Side-chain substitutions in an antibody Fv against a histidine kinase

Histidine kinase target: MNTNKKNIDLSVICDDHWDVVFDHLRLGFWELSIATGILRSTRSFKENFGYPPDGVLNYESVLGLILPEDLDHVQDEIELTVTREKNSYDVLYRIRRPDGKIRWIKADGILSQQDGESLKLIGTTLDVTDLKPS

Starting Fv: VH: QVQLVQSGAEVKKPGASVKVSCKGSGYNVKLYFIHWVRQAPGQRLEWIGEIRPYDGVTKYNQKFKGRVTLTVDISASTAYMELSSLRSEDTAVYYCARAPELVRSNFDIWGQGTLVTVSS VL: DVVMTQSPLSLPVTPGEPASISCRSSQSLVTDDGSTRVNWYLQKPGQSPQLLIYGVPYRASGVPDRFSGSGSGTDFTLKISRVEAEDVGVYYCMQGTKYPYTFGQGTKVEIK

Structure prediction before any mutation:
Amino acid sequence: MNTNKKNIDLSVICDDHWDVVFDHLRLGFWELSIATGILRSTRSFKENFGYPPDGVLNYESVLGLILPEDLDHVQDEIELTVTREKNSYDVLYRIRRPDGKIRWIKADGILSQQDGESLKLIGTTLDVTDLKPS
Amino acid sequence: QVQLVQSGAEVKKPGASVKVSCKGSGYNVKLYFIHWVRQAPGQRLEWIGEIRPYDGVTKYNQKFKGRVTLTVDISASTAYMELSSLRSEDTAVYYCARAPELVRSNFDIWGQGTLVTVSS
Amino acid sequence: DVVMTQSPLSLPVTPGEPASISCRSSQSLVTDDGSTRVNWYLQKPGQSPQLLIYGVPYRASGVPDRFSGSGSGTDFTLKISRVEAEDVGVYYCMQGTKYPYTFGQGTKVEIK
Repeated sequence: MNTNKKNIDLSVICDDHWDVVFDHLRLGFWELSIATGILRSTRSFKENFGYPPDGVLNYESVLGLILPEDLDHVQDEIELTVTREKNSYDVLYRIRRPDGKIRWIKADGILSQQDGESLKLIGTTLDVTDLKPS
Repeated sequence: QVQLVQSGAEVKKPGASVKVSCKGSGYNVKLYFIHWVRQAPGQRLEWIGEIRPYDGVTKYNQKFKGRVTLTVDISASTAYMELSSLRSEDTAVYYCARAPELVRSNFDIWGQGTLVTVSS
Repeated sequence: DVVMTQSPLSLPVTPGEPASISCRSSQSLVTDDGSTRVNWYLQKPGQSPQLLIYGVPYRASGVPDRFSGSGSGTDFTLKISRVEAEDVGVYYCMQGTKYPYTFGQGTKVEIK
């Protein structure tokens, strides 16, 4: 556990509580392999993009949902993080969900690499549409 | 705007080498793969190889093994393809194209092409 | 190498009519990650190829919605719901699943 830790001691709460809290907040978690482009994600991540929580949502699918005007920026921010020109991935972009609704997504991520393992980008998403001024 | 501009047409004799340049502008060249693809007269498109600019990692189509070298000069925003031991069947238009790393087969911007003619 | 086979190789069309181009791979194109990376490119006369469709059904930025891609496994299709005069050129499918990346023979679409 921890971190720089040390803002909260998760050991006082069981793992099931954290999953319940994050799902209640609709906070999506994701992991993107840099070498393969494989995206793994939580149920809330899929729901943020308007997919069933047990559906299939890969990286190409996510690109297809991002509005064309925002796509280059999102791709550039990923690459700036992968090349370590930025310390973290932090982006706000619009999607068109499969139901046609336009939503704002806040995505945050960091590079993670364990000894000898493939480089990954890991992070969160949140639908922040209701927080945006009109 | 985002573009790739290639060097001009080349005429070469068999056995020579050719080096084609591909200069990127309007985007951060370091961040995108550069692919090379050729098209001989009346033939399909043929993938030659790719280079990741920020660390120079390459992968080549084995059909060209030993004859092709891909490089990048990041400070000049320019990728290069060198093809050696040219043969008449290497006569083709050579294209560069960029792709995002995570969808590296998505050739979303292409250069204008460079005609390389190999004749005696 | 994965062989990509297009049909037809020549497709004369009348503007306003639909068009359909088939592409078949010699191997299944499902990657270890479960995705299928089949793209379609259009090479208009005198121009470089341009990306139309990626990852089977996804349209590239700026591509009109009259273009659609579909398919799975080894069989893939590009459809144009209503052909316009500007759609003439050679259409190529490409697989980006297995190295080396390979293209189909091309389908020449022209106004009859």

The site combines an acidic helical stretch of the target (D72, D76, E79), a hydrophobic patch (L32, I34, Y59, I78, V82), a strand carrying I38 and R40, and a helix around E60. VH faces the acidic stretch and the patch, while VL faces the strand and the E60 helix. Binder residues are marked VH or VL, and unmarked residues belong to the target. Numbering is sequential along each chain, not an antibody scheme.

All structures and outcomes here come from computed models of the complex, not from measurements. The starting Fv is the first baseline.

1. Q: What does VL D33V, in CDR-L1, do? A: It is predicted to be strongly deleterious. The aspartate rests against I38, so valine might seem a natural partner, but the variant cannot be placed reliably on the target and the cause stays unclear.

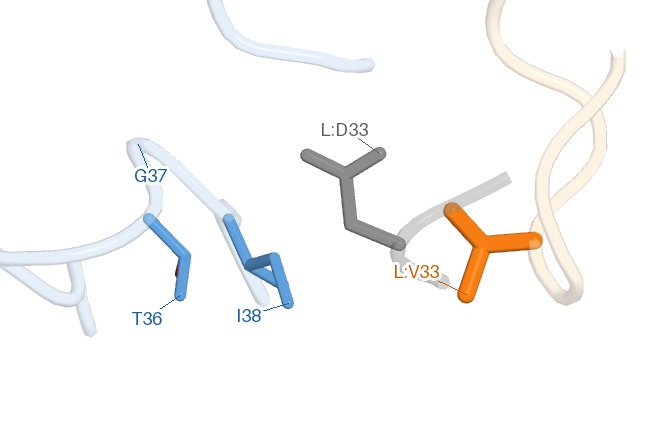
VL D33V laid onto the baseline pose near T36, G37 and I38, with the old side chain gray, the new one orange and target residues blue. Throughout, dashed lines are the polar contacts of just the one model drawn; the description keeps to bonds found in a majority of the models.

2. Q: How does VH Y32A, in CDR-H1, fare? A: It ranks far lower. The tyrosine hydrogen-bonds to D76, which an alanine side chain cannot do. That loss may matter, though the variant yields no dependable model to inspect.

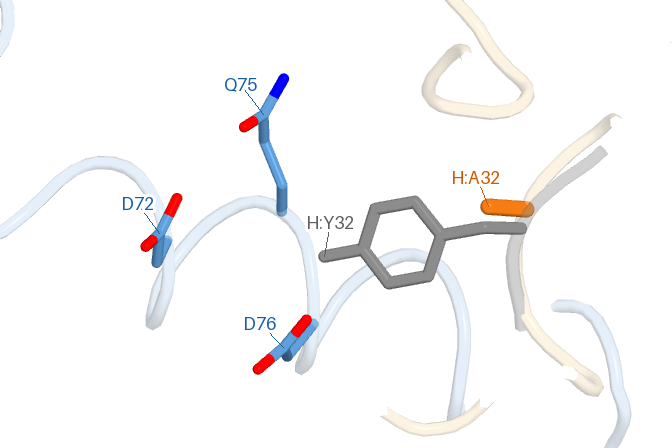
VH Y32A beside D72, Q75 and D76.

3. Q: What about VH Y54F in CDR-H2 with VH R104Q in CDR-H3? A: The pair ranks far lower. In the baseline, the tyrosine lies against T83 and the arginine hydrogen-bonds to the I34 backbone. The variant's binding mode is uncertain, and neither substitution can be singled out.

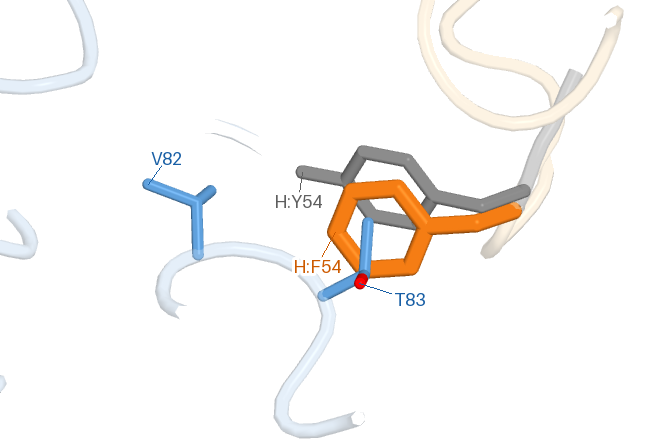
VH Y54F near V82 and T83.

4. Q: What follows from VH P100R, in CDR-H3? A: It is predicted to be strongly beneficial and becomes the baseline. Proline touches only Q75. Arginine keeps that contact, lies along E79 and forms salt bridges with D72, D76 and E79. A long cationic side chain appears to suit this acidic cluster, even though hydrogen bonds from VH Y32 to D76 and from the VH E101 backbone to E79 disappear. The charge of VH E101 also no longer sits near E79.

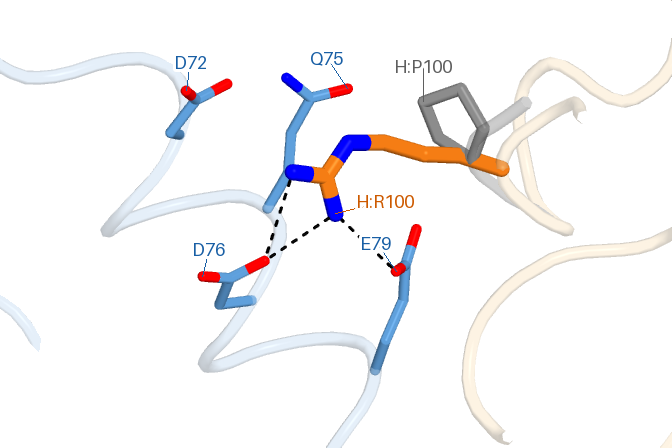
VH P100R with D72, Q75, D76 and E79.

5. Q: What if VH R100P is combined with VL S35E, in CDR-L1? A: The combination ranks far lower. It removes the salt-bridging arginine and replaces a serine that touches N58, and no reliable complex emerges. Losing the arginine is a plausible cause, but this step does not separate the two.

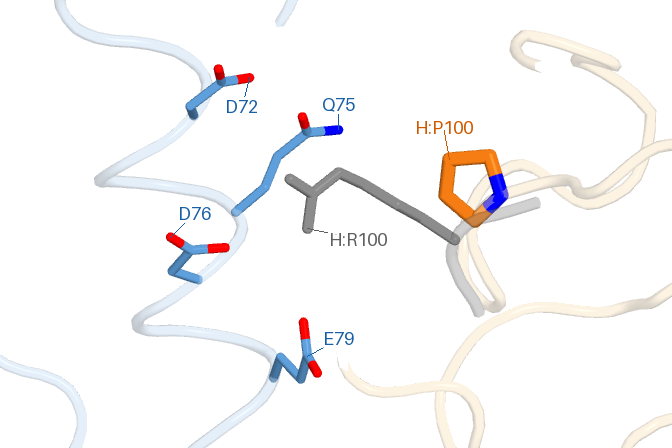
VH R100P beside D72, Q75, D76 and E79.

6. Q: How does VH E101I, in CDR-H3, compare? A: It ranks higher and is carried forward. Glutamate touches I34, whereas isoleucine settles against E79 and V82, and neighbouring VH L102 gains contacts with I78, E79 and V82. A nonpolar side chain probably fits better than another acid where the hydrophobic patch meets the acidic helix.

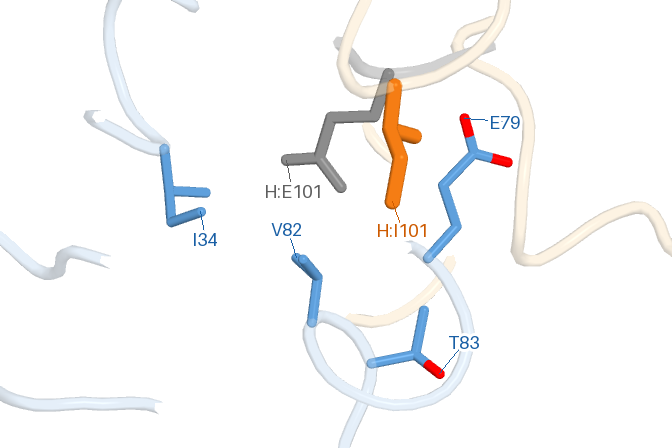
VH E101I with I34, E79, V82 and T83.

7. Q: What does VH L31I do in CDR-H1? A: The prediction is deleterious. Leucine reaches D76, E79 and L80, but isoleucine misses L80. The contact of VH L102 with V82 and the backbone hydrogen bond from VL D33 to N58 also go. Since the two side chains are isomers, shape is the likely issue.

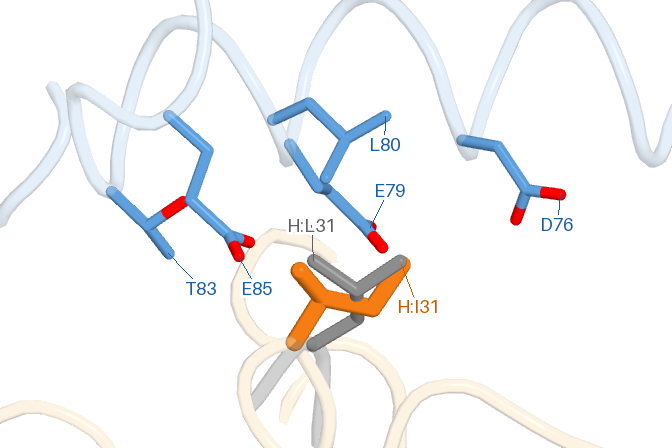
VH L31I near D76, E79, L80, T83 and E85.

8. Q: What comes of VH P53V in CDR-H2 plus VL D32E in CDR-L1? A: The pair is predicted to be beneficial, and both join the baseline. VH position 53 has no consistent target contact before or after. The longer VL glutamate keeps the I38 contact and adds a salt bridge to R40, while VH K30 pairs with E85. The extra reach may help, but so might a change in the VH loop.

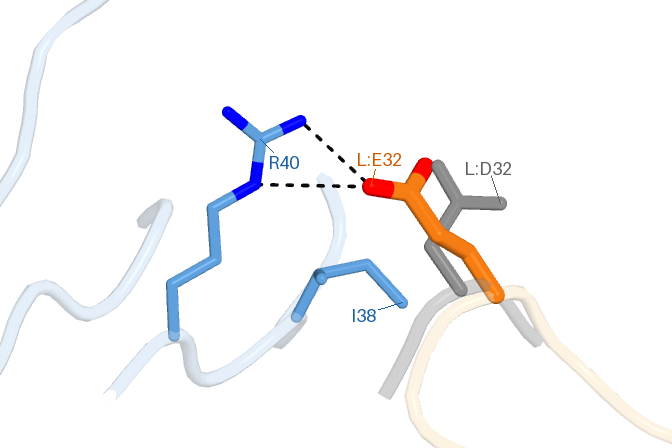
VL D32E beside I38 and R40.

9. Q: Where does VL D33Y rank? A: Lower than the baseline. Here the aspartate touches I38 and N58, hydrogen-bonds to the L39 backbone and bonds through its own backbone to N58. Tyrosine keeps I38 but trades the rest for packing and a hydrogen bond at R40. Nearby VL E32 and VL S35 lose packing too, suggesting that the ring disturbs the loop's fit.

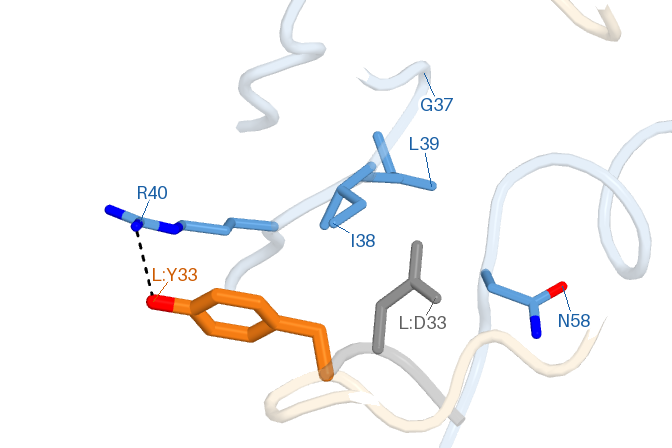
VL D33Y with G37, I38, L39, R40 and N58.

10. Q: What about VH I101K together with VL Y58H, in CDR-L2? A: They are predicted to be strongly deleterious. Lysine still touches V82 but meets E79 through a backbone hydrogen bond, forming no salt bridge. VH R100 loses E79, and VH L102 shifts from I78 to I34. Histidine keeps E60 and S61 but not G64. A disturbed CDR-H3 could explain the drop, though either substitution may contribute.

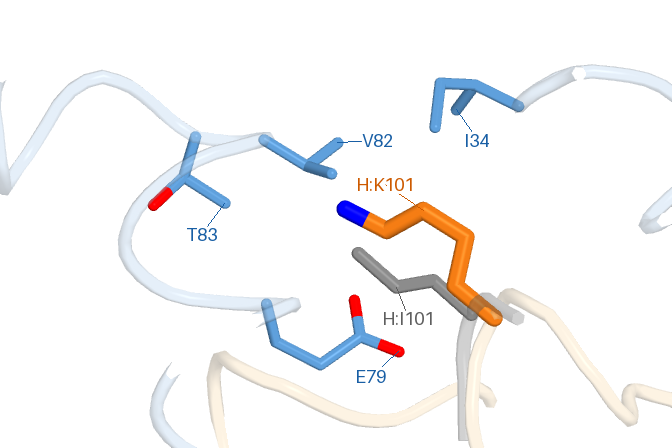
VH I101K near I34, E79, V82 and T83.

11. Q: What is the effect of VH R100Q? A: The variant ranks far lower. Glutamine offers a hydrogen bond to Q75 in place of the salt bridges to D72, D76 and E79. Being long and polar seems insufficient without the positive charge.

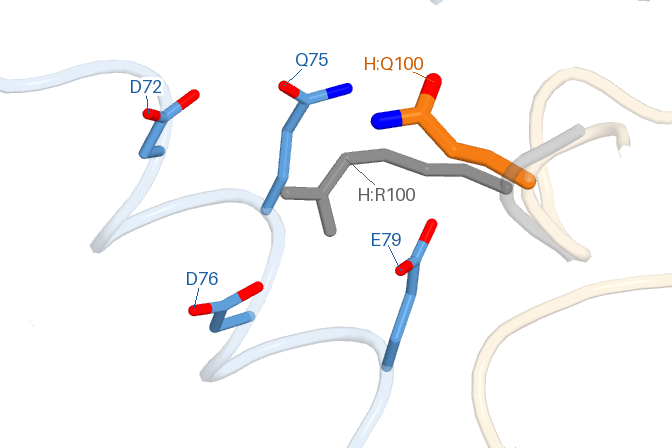
VH R100Q with D72, Q75, D76 and E79.

12. Q: How does the framework substitution VL Y54P fare? A: It is predicted to be neutral, and the baseline stays. The tyrosine only grazes L63, and proline has no consistent contact, so there is probably little to lose. Elsewhere, CDR-L1 contacts shift and the bridge from VH K30 to E85 drops out.

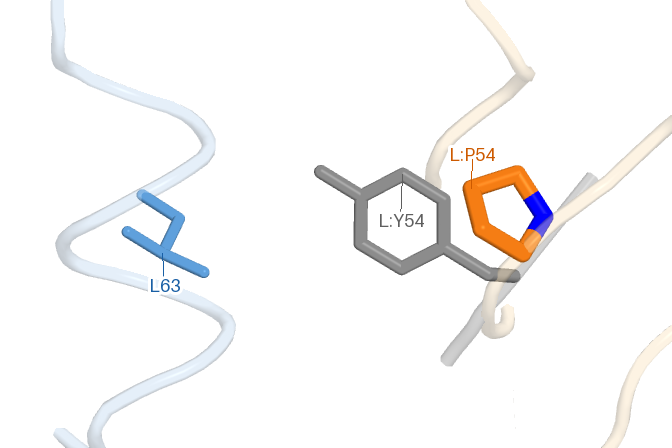
VL Y54P beside L63.

13. Q: What happens with VH R100G and VH I101L together? A: They rank far lower. Glycine gives up the salt bridges and merely brushes E79. Leucine stays on E79 and adds a backbone hydrogen bond there, but both it and VH L102 lack contact with V82. The lost charge probably weighs heavily, as in step 11, while leucine's own effect is unresolved.

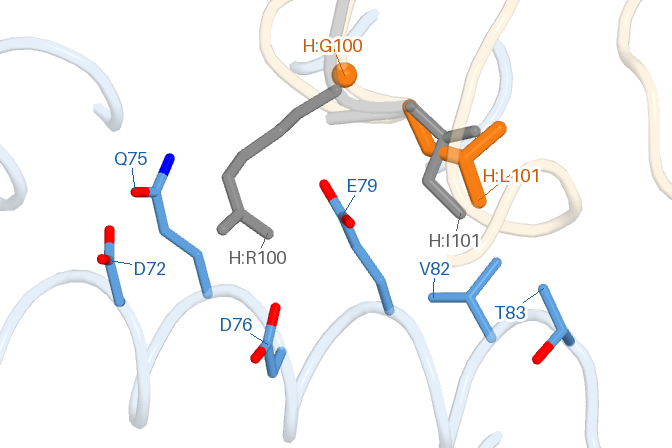
VH R100G and VH I101L with D72, Q75, D76, E79, V82 and T83.

14. Q: And VH L102G, in CDR-H3? A: It is predicted to be deleterious. Leucine nestles among L32, Y59, I78, E79 and V82, whereas glycine offers only a backbone hydrogen bond to E79. That presumably cannot make up for leaving the hydrophobic patch unfilled.

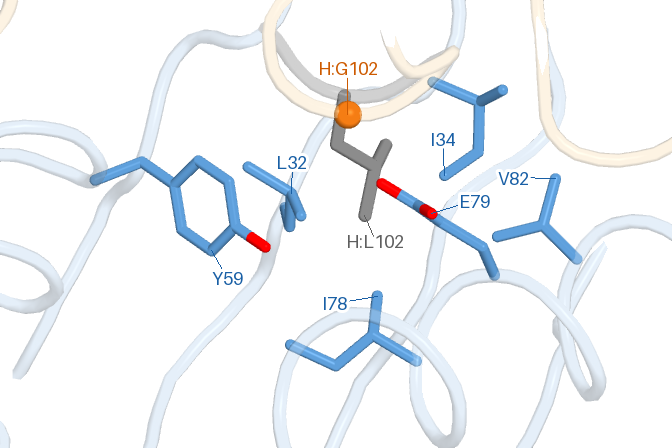
VH L102G with L32, I34, Y59, I78, E79 and V82.

15. Q: What does VH R104Q do alone? A: It ranks about level and is not kept. Arginine hydrogen-bonds to the backbone of I34 and A35, while glutamine just skims A35, so those bonds look dispensable here. This does not pin step 3 on VH Y54F, because the baseline has changed.

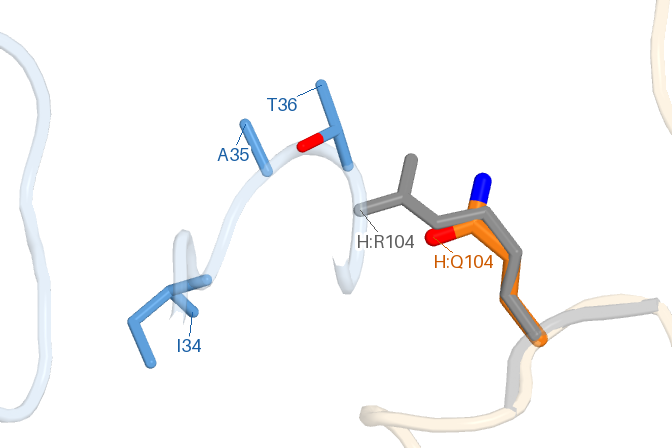
VH R104Q near I34, A35 and T36.

16. Q: How does VH R100P fare by itself? A: The prediction is strongly deleterious. Proline only grazes Q75 and E79, the salt bridges vanish, and VH I101 leaves V82. This mirrors step 4 and supports reading the arginine as an anchor.

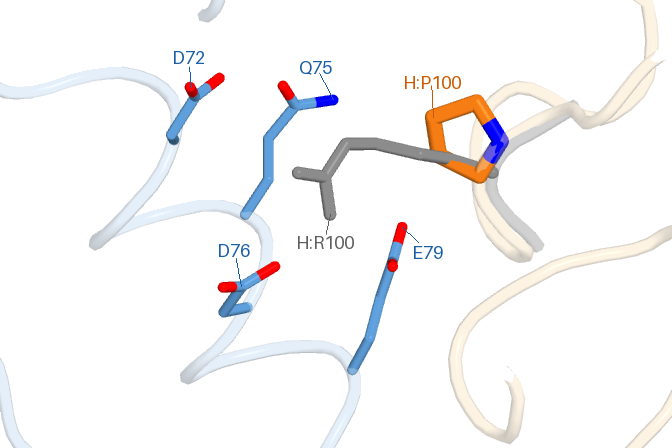
VH R100P with D72, Q75, D76 and E79.

17. Q: What about VL R37Q in CDR-L1 with VL Y58L in CDR-L2? A: The pair is predicted to be neutral and is not adopted. Arginine's salt bridge to E60 and hydrogen bond to the T36 backbone give way to a glutamine hydrogen bond with E60. Leucine keeps E60 but loses S61 and G64. These remaining contacts, plus a new one from VH V103 to E60, may be enough to compensate.

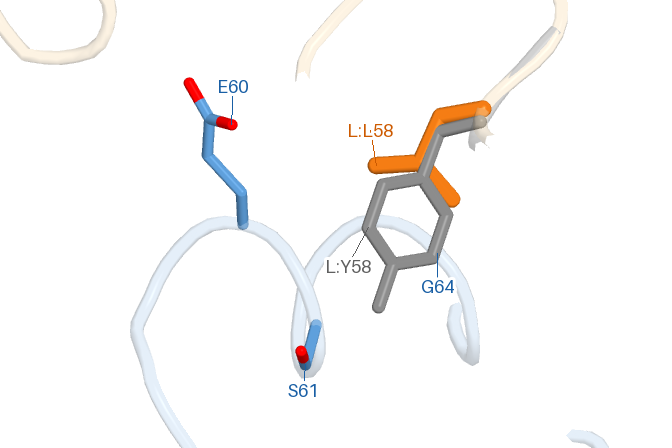
VL Y58L beside E60, S61 and G64.

The best design is the baseline set in step 8. It carries VH P53V, VH P100R, VH E101I and VL D32E, ranks far higher than the start, and has a confidently predicted interface.

Final Fv: VH: QVQLVQSGAEVKKPGASVKVSCKGSGYNVKLYFIHWVRQAPGQRLEWIGEIRVYDGVTKYNQKFKGRVTLTVDISASTAYMELSSLRSEDTAVYYCARARILVRSNFDIWGQGTLVTVSS VL: DVVMTQSPLSLPVTPGEPASISCRSSQSLVTEDGSTRVNWYLQKPGQSPQLLIYGVPYRASGVPDRFSGSGSGTDFTLKISRVEAEDVGVYYCMQGTKYPYTFGQGTKVEIK

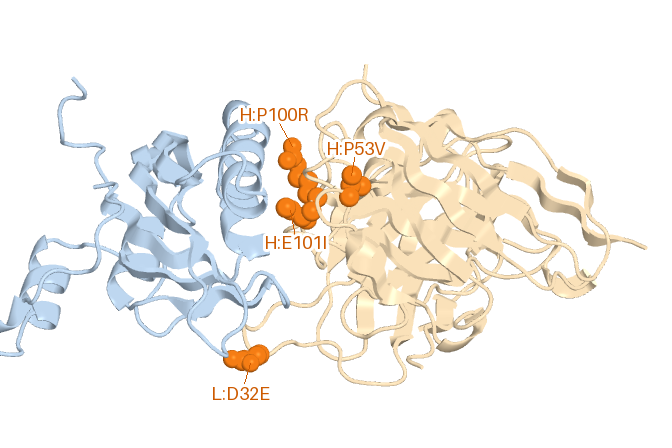
The whole final complex, with the target pale blue, the binder pale orange and side chains that differ from the start as orange spheres.

So what does this target want from a binder? Above all, the predictions favor a CDR-H3 that pairs positive charge with hydrophobic packing: arginine at VH 100 facing D72, D76 and E79, isoleucine at VH 101 against E79 and V82, and leucine at VH 102 filling the hydrophobic patch. Around that core, they favor leucine at VH 31 to reach L80 and a compact, hydrogen-bonding aspartate at VL 33. Glutamate at VL 32, facing R40, is supported only together with valine at VH 53, and tyrosine at VH 32 matters at least in the starting design.

VH 104 and VL 54 tolerate the single substitutions tried, as do VL 37 and VL 58 when changed together to glutamine and leucine. The predictions argue against an uncharged residue at VH 100, an acid at VH 101, glycine at VH 102, isoleucine at VH 31, and valine or tyrosine at VL 33.